A binder for this site on the L,D-TPase catalytic domain-containing protein has to solve a mixed chemical problem. A short helical stretch and its neighbouring loops present aromatic and aliphatic side chains alongside charged groups and exposed backbone. Covering the nonpolar surface is generally favourable, but a polar group buried along with it needs a partner to replace the water it loses.

Target sequence: MQRLFVLMLTTLVSLPAWAEATLVQVDKSERRMTVFEGDQILASYHIALGGNPQGHKQQEGDEKTPEGSYVLDYIKEDSAYHKAMHISYPDQADQRNAKARGVSPGGFIMIHGQRNGLGWLSGIVQHFNWTDGCIALTNKEMDEFVALVPIGTPIRIDW

Starting minibinder, 73 residues: GGSDFDFLDPVYPLSREQMFEFLRENAEQSWNYLVDNGYVSPDDDEKRANFYALLEADGEERFAEIDRRAAQQ

The two are predicted to dock like this:
């Protein structure tokens, strides 16, 4: 009986065998995020961005979503926005640029779901760039995203 | 099209401030869209009340207050 519990616990470390992302690509101008496994599209989402989305994020408060190549490096399960996965902004180049300009680069740029308790609004709000710079999905899409995308997956964000 | 979103997403991305302006001007149409597409039940009086409360002139502050109350449940 206890040996069966140990075997059941080992299944918690296995990833889904049928799909696992190798790249996430964001086209900000089309408000689209696409999840790839090699050349295969696993999922494609209509996303919400920061309210001033064109151009690379330069400082805290500019409402820009970063551009460039980053890593999805941790998950926040206790998010006020359902679930969140962190984008590795600011990198060293971002930090140097902000320092040279005498400003904070900002941080905590996430891919996340909807405000807790307000997921039903997603049919409307996802047509607008309502974030402060994060990338927003519906709650269902965020659940799927977390299931498909392992920590360490690269993300490329362009206009 | 074939998308009810045409009235919500015309040409270019809109900000959060412009979202609240749009929703205030199109409140009933927006609520009916949520109902017609299955995001809410037409009989959900609490969500309907919350929707219209979000559209008051201080919508972003009220949005944050509703989020805090939801997190407490």
């Amino acid at each position: 009986m206890q040996r069966l519990f140990v075997l059941m616990l080992t299944t918690l470390v296995s990833l889904p065998a049928w799909a696992e992302a190798t790249l996430v690509q964001v086209d900000k101008s089309e408000r689209r995020m696409t999840v790839f496994e090699g050349d295969q599209i696993l999922a494609s989402y209509h996303i919400a961005l920061g309210g001033n989305p064109q151009g690379h994020k330069q400082q805290e408060g500019d409402e820009k979503t970063p551009e460039g190549s980053y890593v999805l490096d941790y998950i926040k399960e206790d998010s006020a926005y359902h679930k969140a996965m962190h984008i590795s902004y600011p990198d060293q180049a971002d930090q140097r640029n902000a320092k040279a300009r005498g400003v904070s680069p900002g941080g905590f740029i996430m891919i996340h779901g909807q405000r807790n308790g307000l997921g039903w609004l997603s049919g409307i709000v996802q047509h607008f760039n309502w974030t402060d710079g994060c990338i927003a999905l519906t709650n269902k899409e965020m659940d799927e995203f977390v299931a498909l995308v392992p920590i360490g997956t690269p993300i490329r964000i362009d206009w | 099209g074939g998308s009810d979103f045409d009235f919500l997403d015309p040409v270019y991305p809109l900000s959060r401030e412009q979202m609240f302006e749009f929703l205030r001007e199109n409140a009933e149409q927006s609520w009916n869209y949520l109902v017609d597409n299955g995001y809410v039940s037409p009989d959900d009086d609490e969500k309907r009340a919350n929707f219209y409360a979000l559209l008051e002139a201080d919508g972003e502050e009220r949005f944050a207050e509703i989020d805090r109350r939801a997190a407490q449940q």

All structures and outcomes here are computed, and they describe the quality of a predicted interface that no experiment has tested.

In the starting model, the binder's first two helices cover target residues between W120 and F128, the loop before helix 1 runs along target H127 to N129, and helix 3 reaches target R115 and L118. Each mutation is made in the binder, on the best design so far, and is carried forward only if the mutant ranks better than that design.

## M19F

Binder M19, in helix 1, rests against target V125 and F128. Replacing it with phenylalanine causes a large predicted loss. The mutant cannot be placed reliably on the target, so its contacts are unknown, but a rigid ring may be too bulky for the space methionine fills.

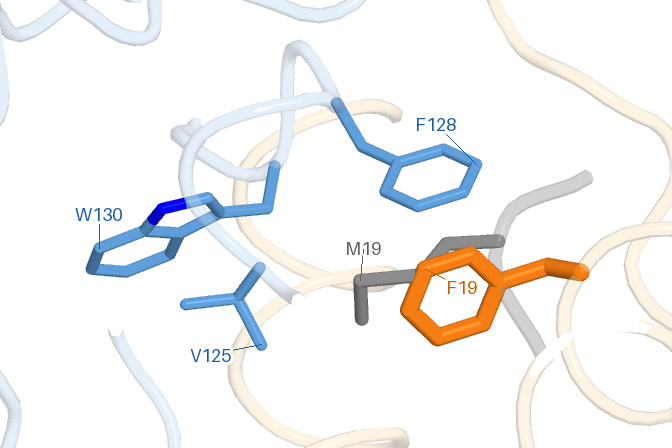
M19F laid onto the earlier pose, with the old side chain gray, the new one orange, and target V125, F128 and W130 blue. Dashes in these pictures mark polar contacts in a single prediction; the text follows the consensus of the predictions, so the two can differ.

## L8K

Lysine replaces L8, a binder loop residue that touches target H127. Predicted binding is essentially unchanged. K8 finds no lasting partner, but binder F7 now meets target H127 and F128, which may compensate.

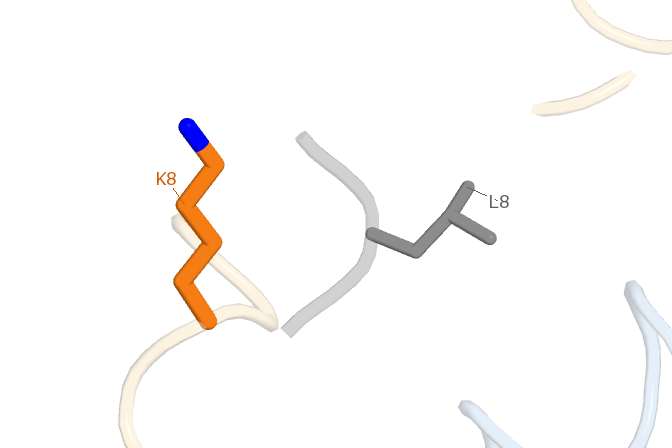
L8K, with the old binder laid onto the new pose and no target residue near enough to draw.

## K47V

In helix 2, binder K47 lies against target W120 and is changed to valine. The mutant ranks about level with the starting design. V47 also touches W120, suggesting that nonpolar carbon serves this contact and the positive charge is dispensable.

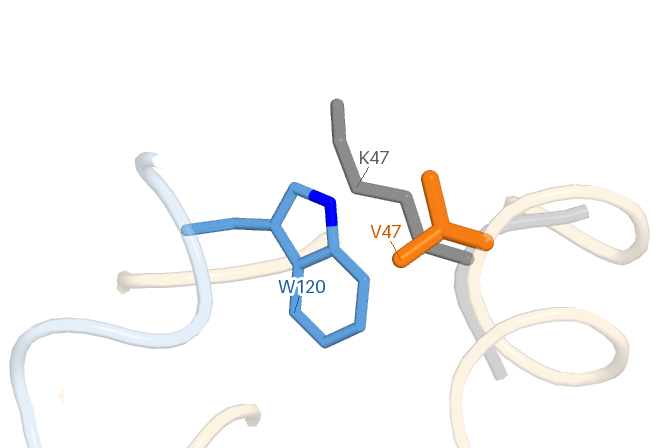
K47V beside target W120.

## F51I

Binder F51, also in helix 2, contacts target W120 and L121. With isoleucine here, computed binding goes down sharply. No dependable pose emerges; the smaller, branched side chain probably cannot replace the broad face of the ring.

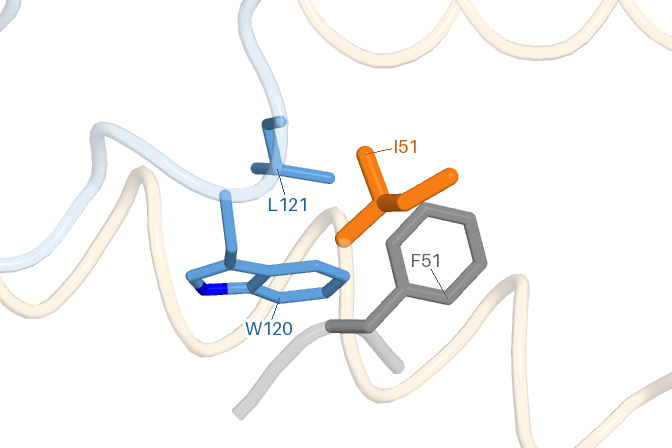
F51I with target W120 and L121.

## K47E

This mutation reverses the charge of binder K47, next to target W120. Predicted binding is weaker, and the mutant's placement is uncertain. Since valine is tolerated, the likely cost is a carboxylate beside the indole ring, more than the missing positive charge.

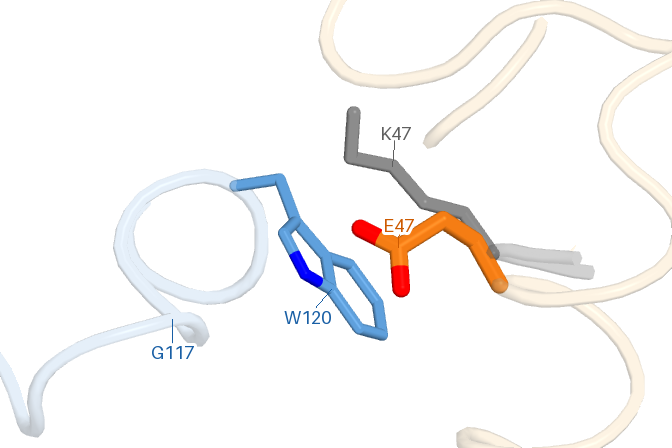
K47E near target G117 and W120.

## M19I

Isoleucine takes the place of binder M19 against target V125 and F128. The mutant ranks worse and yields no trustworthy pose. Isoleucine is nonpolar and similar in size to methionine, so its branch next to the backbone may be what suits this helical position poorly.

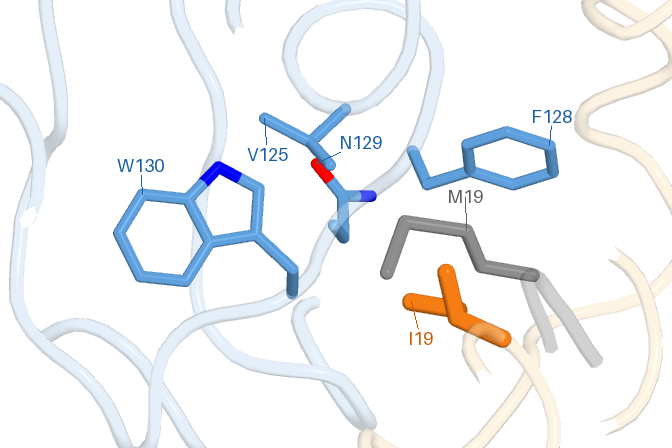
M19I among target V125, F128, N129 and W130.

## F51M

Binder F51 trades its ring, which meets target W120 and L121, for a methionine chain. The predicted loss is large, and the binder's position is unresolved. Together with F51I, this suggests that hydrophobicity alone is insufficient and that aromatic shape matters here.

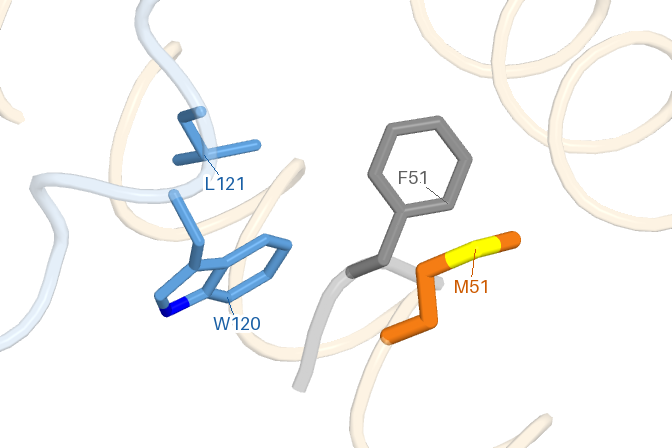
F51M laid onto the earlier pose, beside target W120 and L121.

## L14G

Binder L14, in the loop before helix 1, touches target F128 and forms a backbone-to-backbone hydrogen bond with target N129. Changing it to glycine brings a predicted gain, making this the best design so far. The hydrogen bond persists, binder P13 now meets target R31 and F128, and binder D67 reaches target Y81. Glycine's flexibility may let the loop settle more favourably.

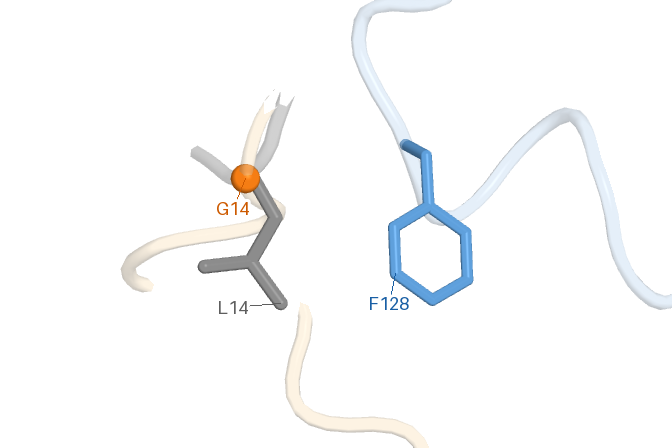
L14G next to target F128.

## S15Y

In the L14G design, binder loop residue S15 sits against target G51. When it becomes tyrosine, computed binding goes down. Y15 touches target E63 instead, and helix 3 shifts its contacts, gaining a salt bridge from binder D67 to target R115. However, binder G14 loses its hydrogen bond to target N129 and binder P13 leaves target F128, so the large ring probably displaces the loop.

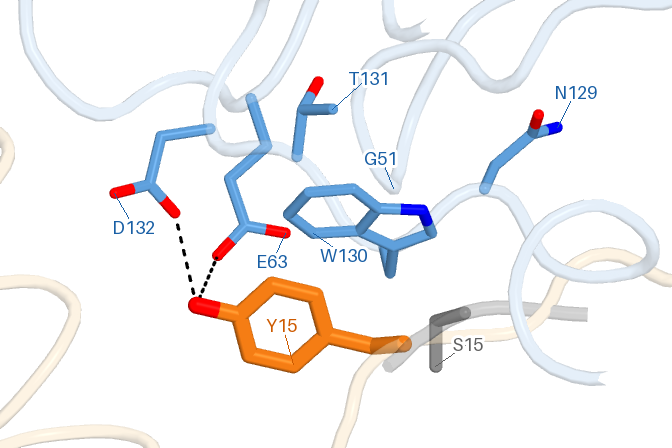
S15Y with target G51, E63 and N129 to D132.

## D67A

Alanine replaces binder D67 in helix 3. In the best design so far, this aspartate touches and hydrogen-bonds with target Y81, and bonds to the backbone of target D132 while lying near its negative charge. Predicted binding is stronger, and D67A is carried forward with L14G.

A67 nestles against target R115 and L118. Binder E60 gains a salt bridge to R115, binder L34 reaches target L121, and binder F63 moves from target W130 to L118, while binder P13 and I66 leave target F128 and Y81, respectively. Relief of charge repulsion plausibly lets the helix reseat.

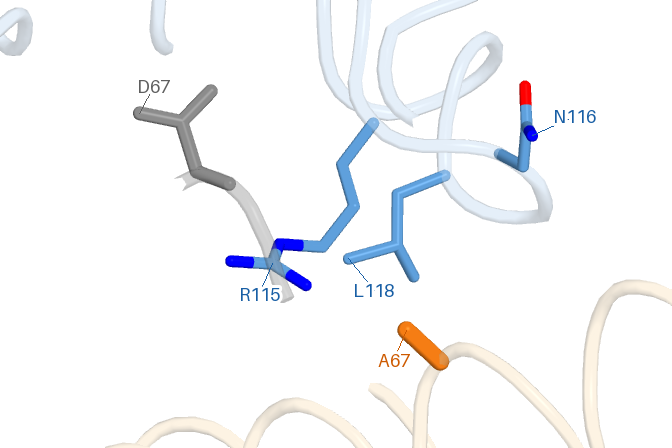
D67A near target R115, N116 and L118, with the old binder laid onto the new pose.

## M19Y

Binder M19, now touching target W130 as well as V125 and F128, is mutated to tyrosine. The mutant ranks far worse. Y19 keeps those neighbours, but binder P13, G14 and S15 lose their respective contacts with target R31, N129 and G51. Consistent with M19F, a ring seems too large here and may lever the loop away.

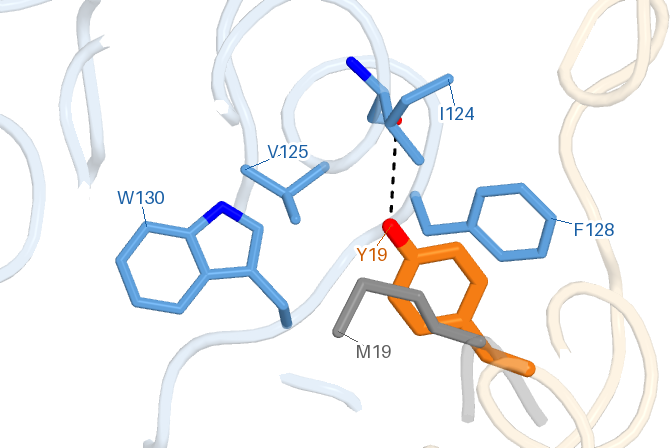
M19Y among target I124, V125, F128 and W130.

## A67V

Valine enlarges binder A67, which contacts target R115 and L118. Computed binding holds steady. V67 touches only R115, binder E60 loses its salt bridge, and binder F63 parts from L118. Either small, uncharged side chain appears acceptable, and alanine stays.

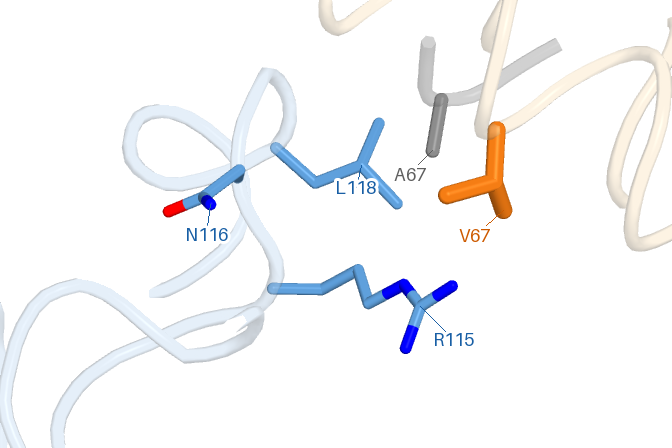
A67V beside target R115, N116 and L118.

## E60F

Binder E60, in helix 3, forms a salt bridge with target R115. Substituting phenylalanine makes no appreciable difference to predicted binding. F60 only grazes R115, while binder R16 gains a backbone hydrogen bond with target N129 and binder E17 approaches the like-charged target E63. The salt bridge seems dispensable, although these other shifts may mask its value.

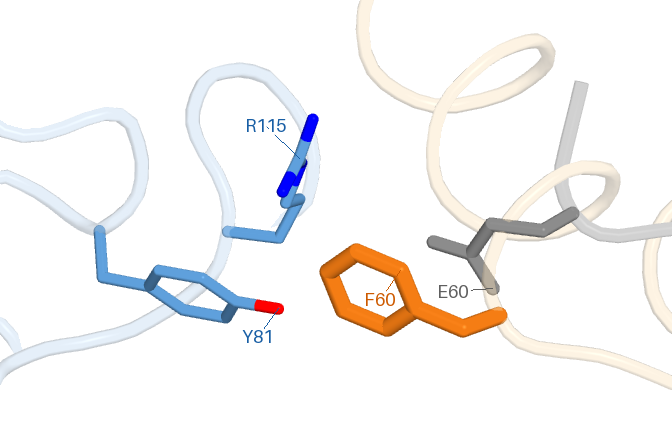
E60F with target Y81 and R115.

## R16T

Binder R16, in helix 1, lies on target W130, hydrogen-bonds to its backbone and pairs with the charge of target D132. Threonine here produces a predicted loss. T16 keeps only the hydrogen bond, and binder P13 to S15 lose their hold on target R31, N129 and G51. Arginine's reach and charge probably both help anchor this region.

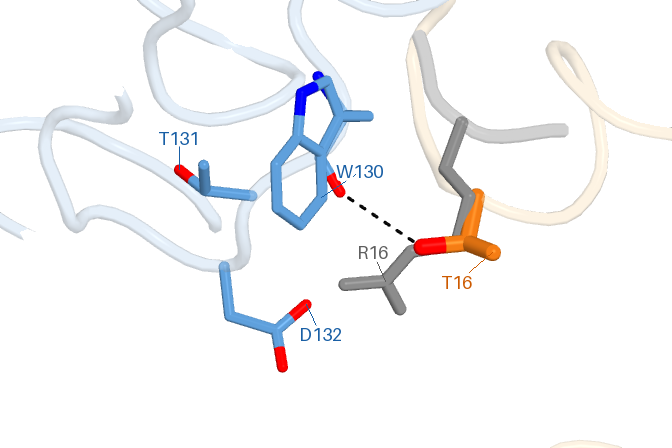
R16T near target W130, T131 and D132.

## M19L

Leucine replaces binder M19 amid target V125, F128 and W130. The mutant ranks about the same, so methionine remains. L19 retains V125 and F128 but not W130, and binder S15 leaves target G51. The position appears to accept an aliphatic side chain that is unbranched next to the backbone.

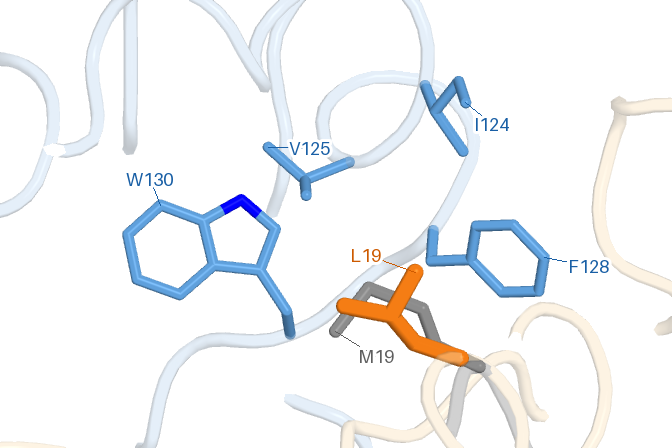
M19L with target I124, V125, F128 and W130.

## L34V

Binder L34, in helix 1, spans target W120, L121, G123 and I124. Shortening it to valine weakens predicted binding. V34 reaches only I124, and binder S15 loses contact with target G51. Leucine's extra length is probably needed to cover this face of the target helix.

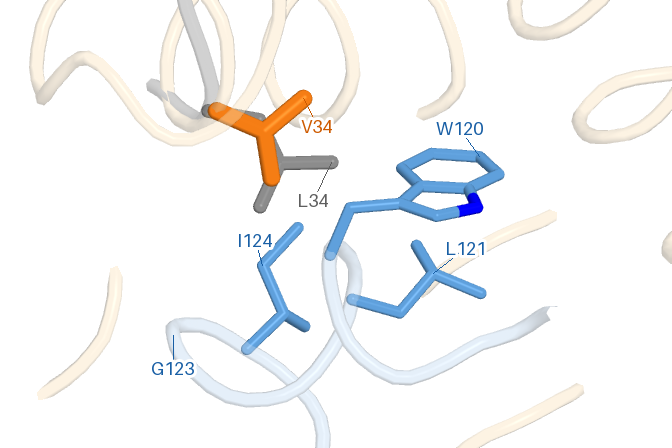
L34V beside target W120, L121, G123 and I124.

## E60I

Binder E60, the salt-bridge partner of target R115, becomes isoleucine. Computed binding goes down. I60 makes no consistent target contact, and binder P13, S15 and M19 lose target R31, G51 and W130, respectively. Because phenylalanine removes the same salt bridge without penalty, the local contacts do not explain this result.

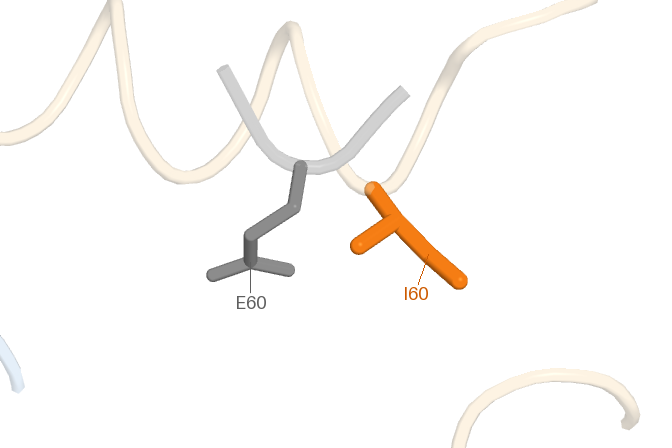
E60I, with the old binder laid onto the new pose and no target residue close enough to show.

## P13D

Aspartate replaces binder P13, a loop residue resting against target R31. There is no clear predicted gain or loss. D13 forms a salt bridge with R31, while binder L34 loses target L121. The new ion pair may merely offset the costs of desolvation and a looser loop.

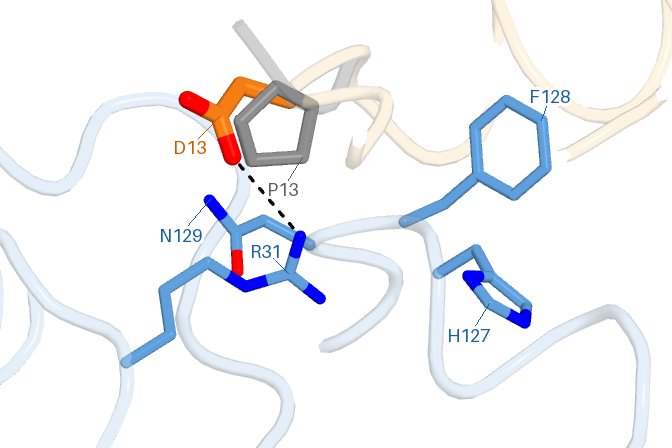
P13D with target R31, H127, F128 and N129.

## N50T

Binder N50, in helix 2, has no persistent contact with the target and is changed to threonine. The mutant ranks better, and the mutation is kept. T50 now touches target W120, although binder L34 loses target L121. Threonine's methyl group probably extends the nonpolar surface around the indole.

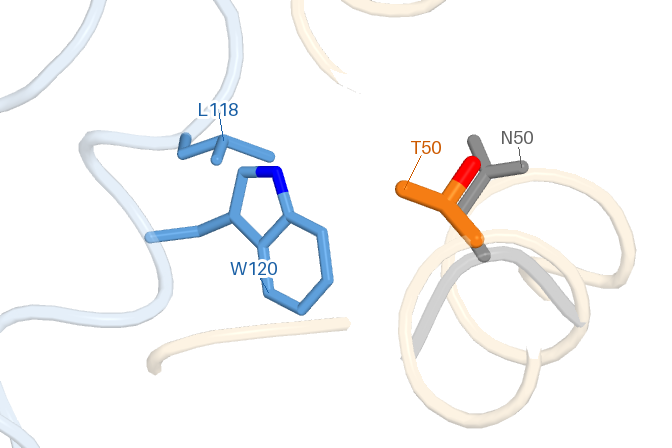
N50T near target L118 and W120.

## What the target asks of a binder

The best design overall combines L14G, D67A and N50T. It ranks far better than the starting design, and its interface is predicted with confidence.

Final sequence: GGSDFDFLDPVYPGSREQMFEFLRENAEQSWNYLVDNGYVSPDDDEKRATFYALLEADGEERFAEIARRAAQQ

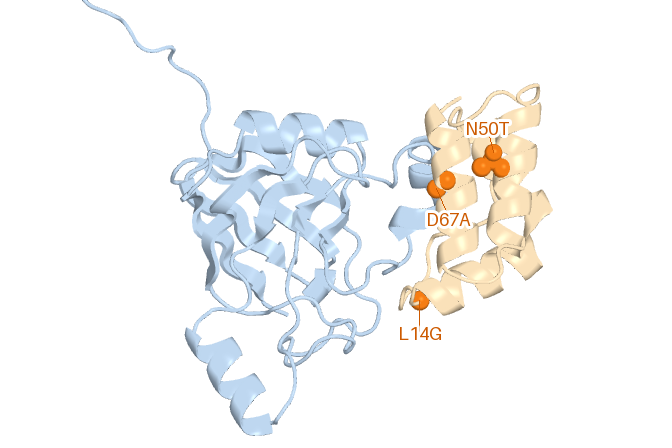
The final complex, with the target pale blue, the binder pale orange, and side chains that differ from the start as orange spheres.

The predictions favor a closely fitted nonpolar surface over the target's W120 to W130 stretch. Around target W120, that means an aromatic ring at binder position 51, the reach of leucine at 34 and threonine at 50, with lysine or valine, but not glutamate, at 47. Against target V125 and F128, binder position 19 is best served by methionine or leucine; isoleucine and especially aromatic rings are to be avoided.

At the polar margins, the predictions favor arginine at binder position 16, facing target W130 and D132, and small residues at binder positions 14 and 15 that preserve the backbone hydrogen bond to target N129. Binder position 67 does better small and uncharged than acidic, while position 60 accepts glutamate or phenylalanine but fares worse with isoleucine. Salt bridges to target R31 and R115 appear optional, so fitting the hydrophobic patch and keeping the adjacent loop seated take priority.